# Mutations in an antibody Fv modelled against a Cro/CI family regulator

The binder, an antibody Fv, covered a largely helical surface on a Cro/CI family transcriptional regulator from Comamonadaceae, spanning the N-terminal helix, a later helix and the loop that follows it. All structures and effects on binding reported here came from computation, not experiment.

Target sequence: MNALDIAIKNAGGVGKLAAAIGVGQPVVSNWRARGTTPDAVHCVAIERATSGVVTRQALRPEDWHLIWPELLAGAGAEAVTQEPAHG

Starting design: VH: EVQLVESGGGVVQPGGSLRLSCAASGFTLNDYSMSWIRQAPGKGLEWVSGITWKINLTYYRDSVKGRFTISRDNSRKTLYLQMNSLRAEDTAVYYCARRDPSVGYYVGLDYWGQGTTVTVSS VL: DIVMTQTPLSLPVTPGEPASISCRSNQDVSLNGVINFLEWYLQKPGQSPRLLIYKASNRASGVPDRFSGSGAGTDFTLRISRVEAEDVGVYYCMQSLLHPPTFGQGTKVDIK

Residues are numbered sequentially along each chain, not by an antibody scheme. HC and LC mark the binder's heavy and light chains, and unprefixed residues belong to the target. Each candidate was built on and compared with the reference, the best design up to that point.

## HC Y32N + D100E + G104E

HC Asp100, in CDR-H3, hydrogen-bonded to His86, while HC Tyr32 and HC Gly104 had no steady target contact. The predicted consequence of these mutations was greatly weakened binding, and the reference was kept. No reliable pose emerged, so the loss could not be traced to particular contacts.

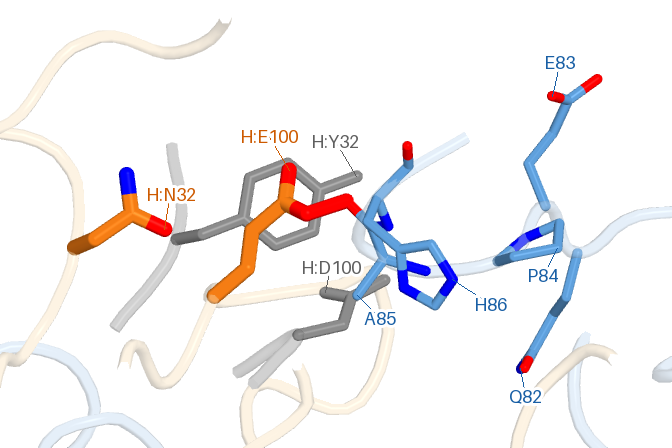
HC D100E and Y32N near target Gln82 to His86, with old side chains in gray, new ones in orange and target residues in blue. Throughout, dashed lines are the polar contacts of just the one model drawn; the text goes by what most predictions agree on, which may be fewer bonds.

## HC T52S + I55L + LC Y54K

In CDR-H2, HC Thr52 grazed Ala49 and Ser51, and HC Ile55 packed against Ala49. LC Tyr54, in the framework, made no lasting contact. With these mutations, predicted binding was comparable, and the reference stood.

HC Leu55 reached both Arg48 and Ala49. In the shifted pose, HC Tyr59 gained a hydrogen bond to the Ala49 backbone, while packing on Ser51 and Val54 was lost. The gains and losses may have cancelled.

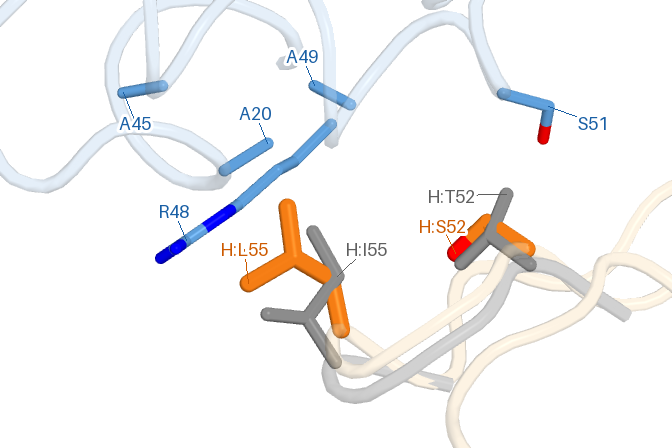
HC I55L and T52S beside target Arg48, Ala49 and Ser51.

## HC S102R + V103G + LC L31V

HC Ser102 had no steady contact, HC Val103 rested on Glu47, and LC Leu31, in CDR-L1, lay against Ala3, Ile6, Val54 and Ala58. The computed effect was favorable for binding, and this candidate became the reference.

LC Val31 kept Ala3 and Ile6, HC Gly103 only brushed the target, and HC Arg102 found no stable partner. HC Pro101 gained a backbone-to-backbone hydrogen bond with Gly52, and LC Leu98 moved from Ile6 to Asn10. Smaller side chains may have let the loops settle closer, though no mutation was tested alone.

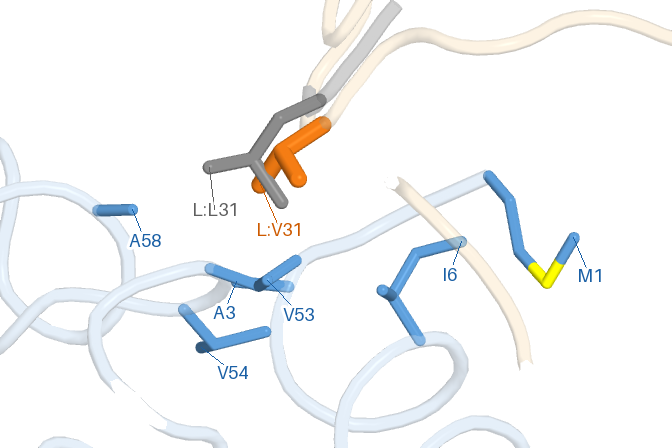
LC L31V among target Ala3, Ile6, Val54 and Ala58.

## HC G104R + Y106F + LC Y54L

HC Gly104 lightly touched Gly76 and Ala77, HC Tyr106 skimmed Ser51 to Val53, and LC Tyr54 had no steady partner. Edited this way, the binder was expected to bind far less strongly and was set aside. It had no dependable pose. Replacing glycine may have restricted CDR-H3, but the other mutations could also have contributed.

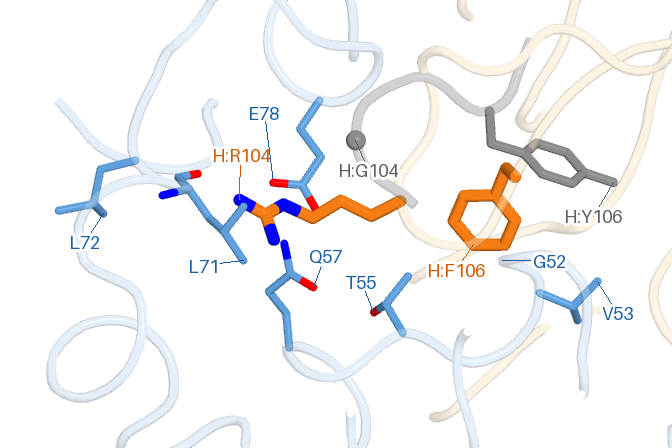
HC G104R and Y106F laid onto the reference pose, near target Gly52, Val53, Thr55 and Gln57.

## LC L97M

LC Leu97, in CDR-L3, packed against Ile6 and hydrogen-bonded to Asn10 through its backbone. The modelled consequence of this single mutation was strengthened binding, and it was carried forward.

LC Met97 kept both interactions, while the pose shifted and HC Trp53 lost its packing on Ser51. The contacts did not explain the gain, although flexible, unbranched methionine may fit better against Ile6.

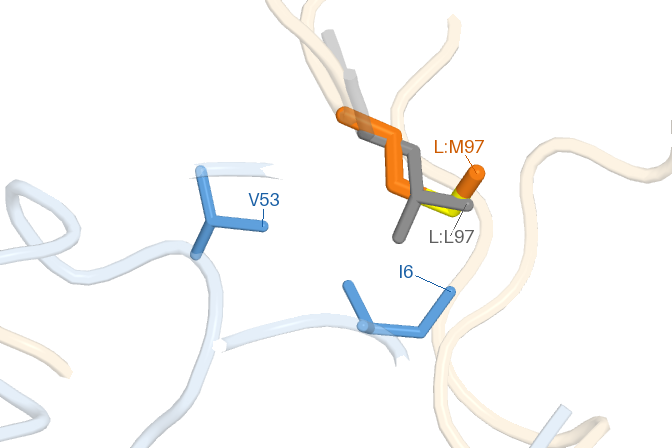
LC L97M beside target Ile6 and Val53.

## HC D100N + LC G33N + V34E

At this stage HC Asp100, LC Gly33 and LC Val34 all lacked steady target contacts. With these mutations, binding was predicted to be much poorer, so the reference remained. The complex could not be modelled with confidence. An indirect effect on loop shape or charge was possible.

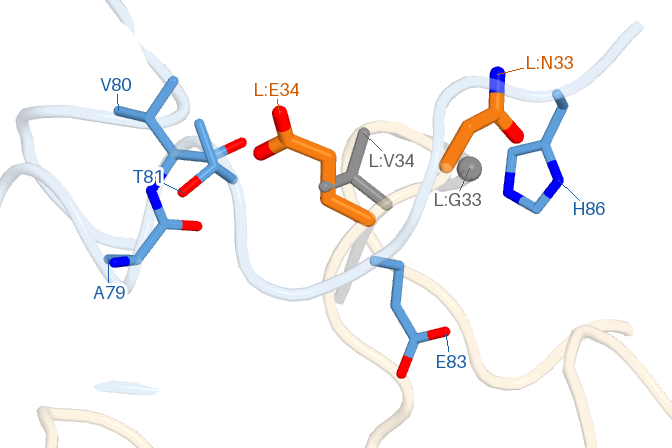
LC G33N and V34E laid onto the reference pose, near target Ala79, Val80, Thr81 and Glu83.

## HC G104W + LC N32W + G33K

LC Asn32 formed a backbone-to-backbone hydrogen bond with Met1, bonded to the backbones of Ala3 and Ala58, and packed on Ala3. Neither glycine had a steady contact. The computed effect was strongly unfavorable for binding, and the candidate was dropped.

No trustworthy pose was found. Tryptophan cannot reproduce the compact hydrogen bonding of an asparagine amide, a plausible cause alongside the loss of the glycines.

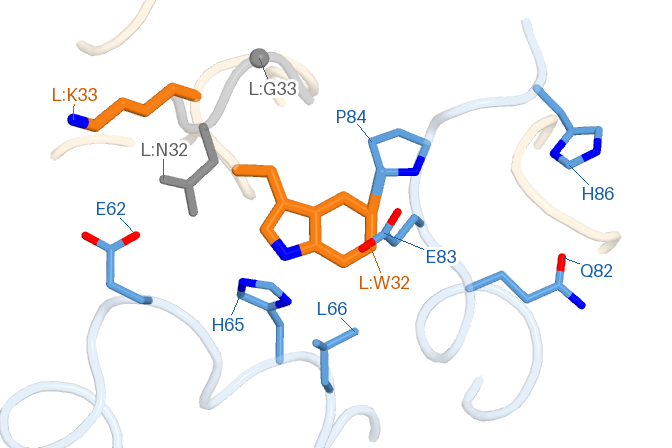
LC N32W and G33K, shown with target Glu62, His65, Leu66 and Glu83.

## LC V34G + N36S + M97L

LC Val34 and LC Asn36 made no persistent contact, whereas LC Met97 engaged Ile6 and Asn10. So edited, the binder was predicted to bind much less strongly, and the reference was retained. The pose was undefined. Because earlier references had accommodated LC Leu97, the CDR-L1 mutations were the likelier source of so large a loss.

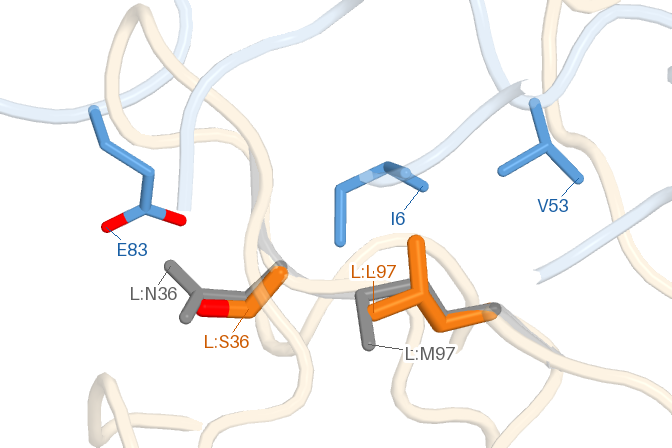
LC M97L and N36S laid onto the reference pose, with target Ile6, Val53 and Glu83.

## HC W53Q + I55W + LC N58L

HC Trp53 packed along Arg48 and hydrogen-bonded to its backbone, HC Ile55 covered Ala49, and LC Asn58 had no steady contact. The predicted consequence was sharply weakened binding, and none of the mutations was kept.

No credible pose resulted. Glutamine lacks the broad aromatic face that suits an arginine side chain, and tryptophan may have been too large over Ala49.

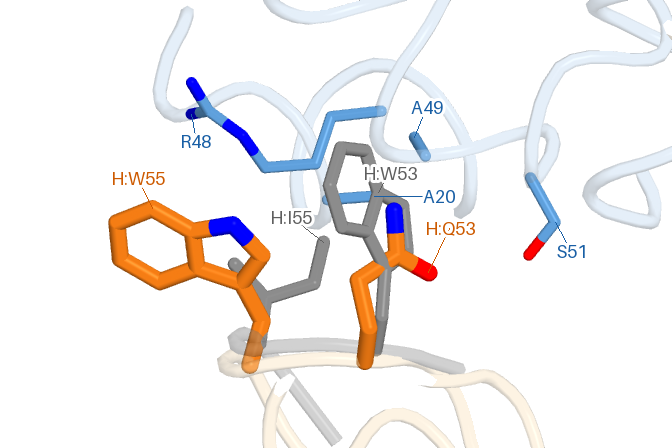
HC I55W and W53Q laid onto the reference pose, near target Ala20, Arg48 and Ala49.

## HC G103T + LC N32M + K55H

The HC Gly103 backbone hydrogen-bonded to Glu47, LC Asn32 held Met1, Ala3 and Ala58, and LC Lys55 had no regular partner. With these mutations, expected binding was far poorer, leaving the reference unchanged.

The model again gave no secure pose. Methionine lacks the amide of LC Asn32, and branched threonine may have constrained CDR-H3.

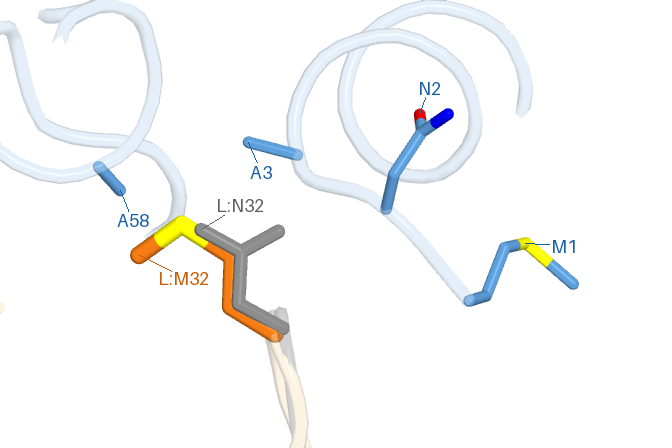
LC N32M laid onto the reference pose, beside target Met1, Asn2, Ala3 and Ala58.

## HC P101Y + LC F37V

HC Pro101 packed on Ser51 and shared a backbone hydrogen bond with Gly52, and LC Phe37 contacted Val53. The modelled effect was favorable for binding, and both mutations entered the reference.

HC Tyr101 hydrogen-bonded to Glu47 and packed against Glu47 and Gly52, while LC Val37 still reached Val53. HC Tyr105 gained a bond to the Ala77 backbone and HC Tyr106 settled onto Gly52, but HC Gly103 lost its bond to Glu47. Tyrosine plausibly suited this spot, offering a hydroxyl to the acid and a flat ring to the glycine, though its contribution was not isolated.

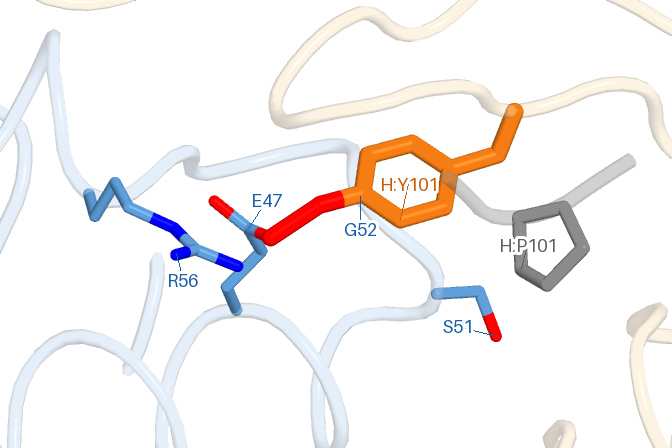
HC P101Y near target Glu47, Ser51, Gly52 and Arg56.

## HC V107T + LC N32L + H99S

HC Val107 grazed His86, LC Asn32 retained its hydrogen-bond network, and LC His99 bonded to the Asn10 backbone. Edited at these positions, the binder was expected to bind far less strongly and was discarded. Its pose was uncertain. Leucine resembles asparagine in size, but its side chain cannot hydrogen-bond, and serine may have been too short to reach Asn10.

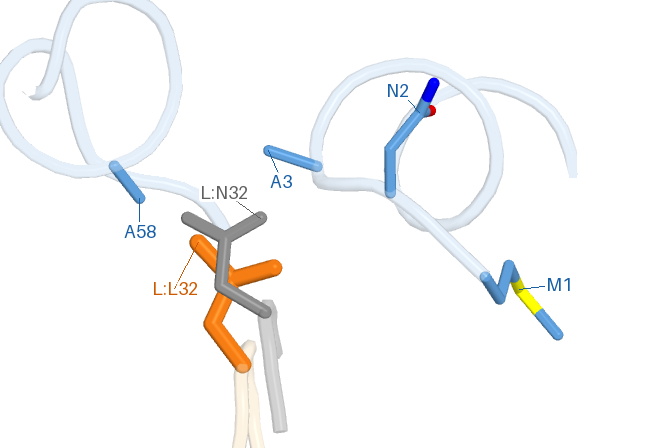
LC N32L beside target Met1, Asn2, Ala3 and Ala58.

## HC D100N + LC G33N + P101L

HC Asp100 had regained its hydrogen bond to His86, LC Gly33 brushed Met1, and LC Pro101 had no steady contact. The computed consequence was strengthened binding, and this candidate became the reference.

HC Asn100 lost the His86 bond, and neither LC mutation added a contact. LC His99 gained packing on Asn10, while HC Tyr105 released Ala77. These changes offered no clear explanation. HC D100N + LC G33N had earlier fared badly with LC V34E, which cast suspicion on that glutamate, although the reference had also changed since.

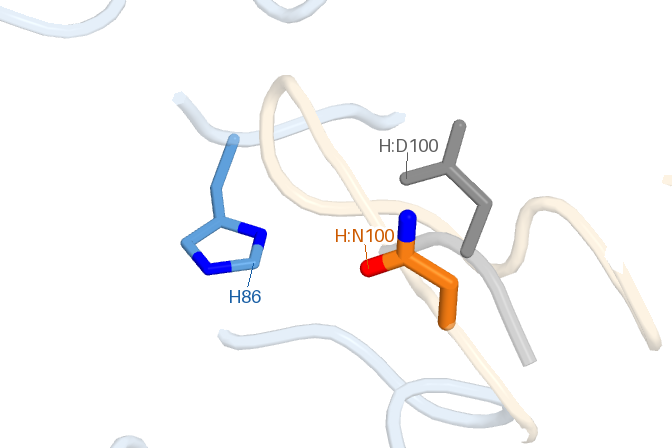
HC D100N beside target His86.

## HC Y101L + G104S + LC N32P

HC Tyr101 packed against Glu47, Ser51 and Gly52, HC Gly104 lightly touched Glu47, Thr55 and Gln57, and LC Asn32 bonded to Met1, Ala3 and Ala58. With these mutations, predicted binding was much poorer, and the reference stayed.

HC Leu101 kept only Ser51, and HC Ser104 remained peripheral. LC Pro32 packed on Asn2 and Ile6 but made none of the former hydrogen bonds. New CDR-L1 packing on Val53 and Ala58 apparently did not compensate.

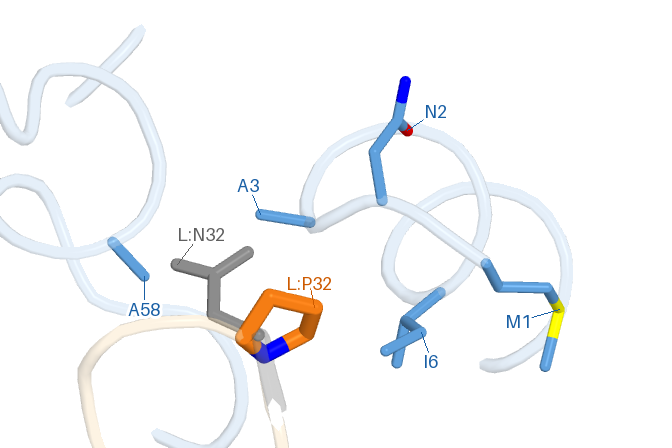
LC N32P among target Met1, Asn2, Ala3, Ile6 and Ala58.

## HC L57S + Y105G + Y106S

HC Leu57 made glancing contact with Ala11, Lys16, Ala20 and Ala49, HC Tyr105 packed on Ala75, and HC Tyr106 covered Gly52 and Val53. The predicted effect was favorable for binding, and the mutations were adopted.

HC Ser57 only brushed Ala20, and HC Gly105 grazed Gly52 and Thr55. HC Ser106 formed a backbone-to-backbone hydrogen bond with Gly52. Removing the rings may have let CDR-H3 lie closer to the target loop, though the mutations were not separated.

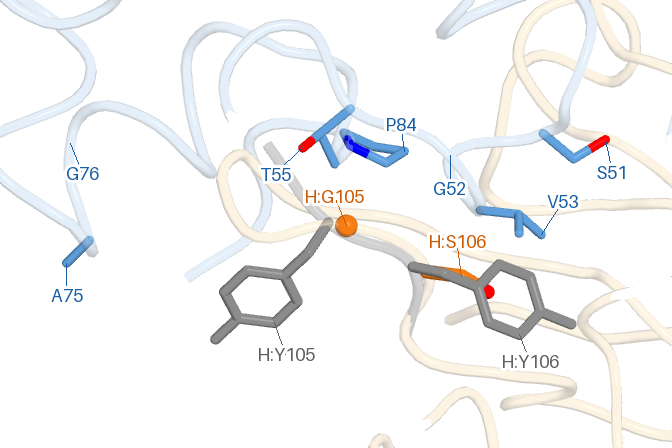
HC Y105G and Y106S near target Gly52, Val53, Thr55 and Ala75.

## The resulting design and the target's preferences

The last reference was the best design overall, with a confidently modelled interface and far better predicted binding than the start. It carried HC L57S + D100N + P101Y + S102R + V103G + Y105G + Y106S and LC L31V + G33N + F37V + L97M + P101L.

Final design: VH: EVQLVESGGGVVQPGGSLRLSCAASGFTLNDYSMSWIRQAPGKGLEWVSGITWKINSTYYRDSVKGRFTISRDNSRKTLYLQMNSLRAEDTAVYYCARRNYRGGGSVGLDYWGQGTTVTVSS VL: DIVMTQTPLSLPVTPGEPASISCRSNQDVSVNNVINVLEWYLQKPGQSPRLLIYKASNRASGVPDRFSGSGAGTDFTLRISRVEAEDVGVYYCMQSMLHPLTFGQGTKVDIK

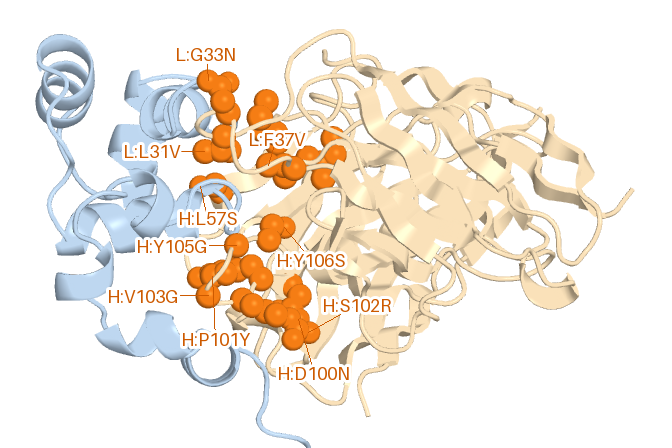
The final complex, with the target in pale blue, the binder in pale orange and side chains that differ from the start as orange spheres.

At the target's N-terminal end, the predictions favored LC Asn32, whose small amide could bond to exposed backbone at Ala3 and Ala58. They also favored moderately sized hydrophobic side chains, with LC Val31 and LC Met97 on Ile6 and LC Val37 on Val53. The LC Met97 backbone and LC His99 supplied hydrogen bonds at Asn10.

From Glu47 to Gly52, the favored designs placed aromatic HC Trp53 on Arg48, aliphatic HC Ile55 on Ala49, the HC Ser33 hydroxyl on Ser51 and the HC Tyr101 ring across Glu47 to Gly52. Small residues at HC 103 to 106 accompanied backbone hydrogen bonds to Gln57 and Gly52.

The predictions argued against replacing LC Asn32 or HC Gly104, since every candidate that did so fared far worse, and against the tested mutations at HC Trp53 and LC Val34. Each of these came with other mutations, so the cautions remained inferences.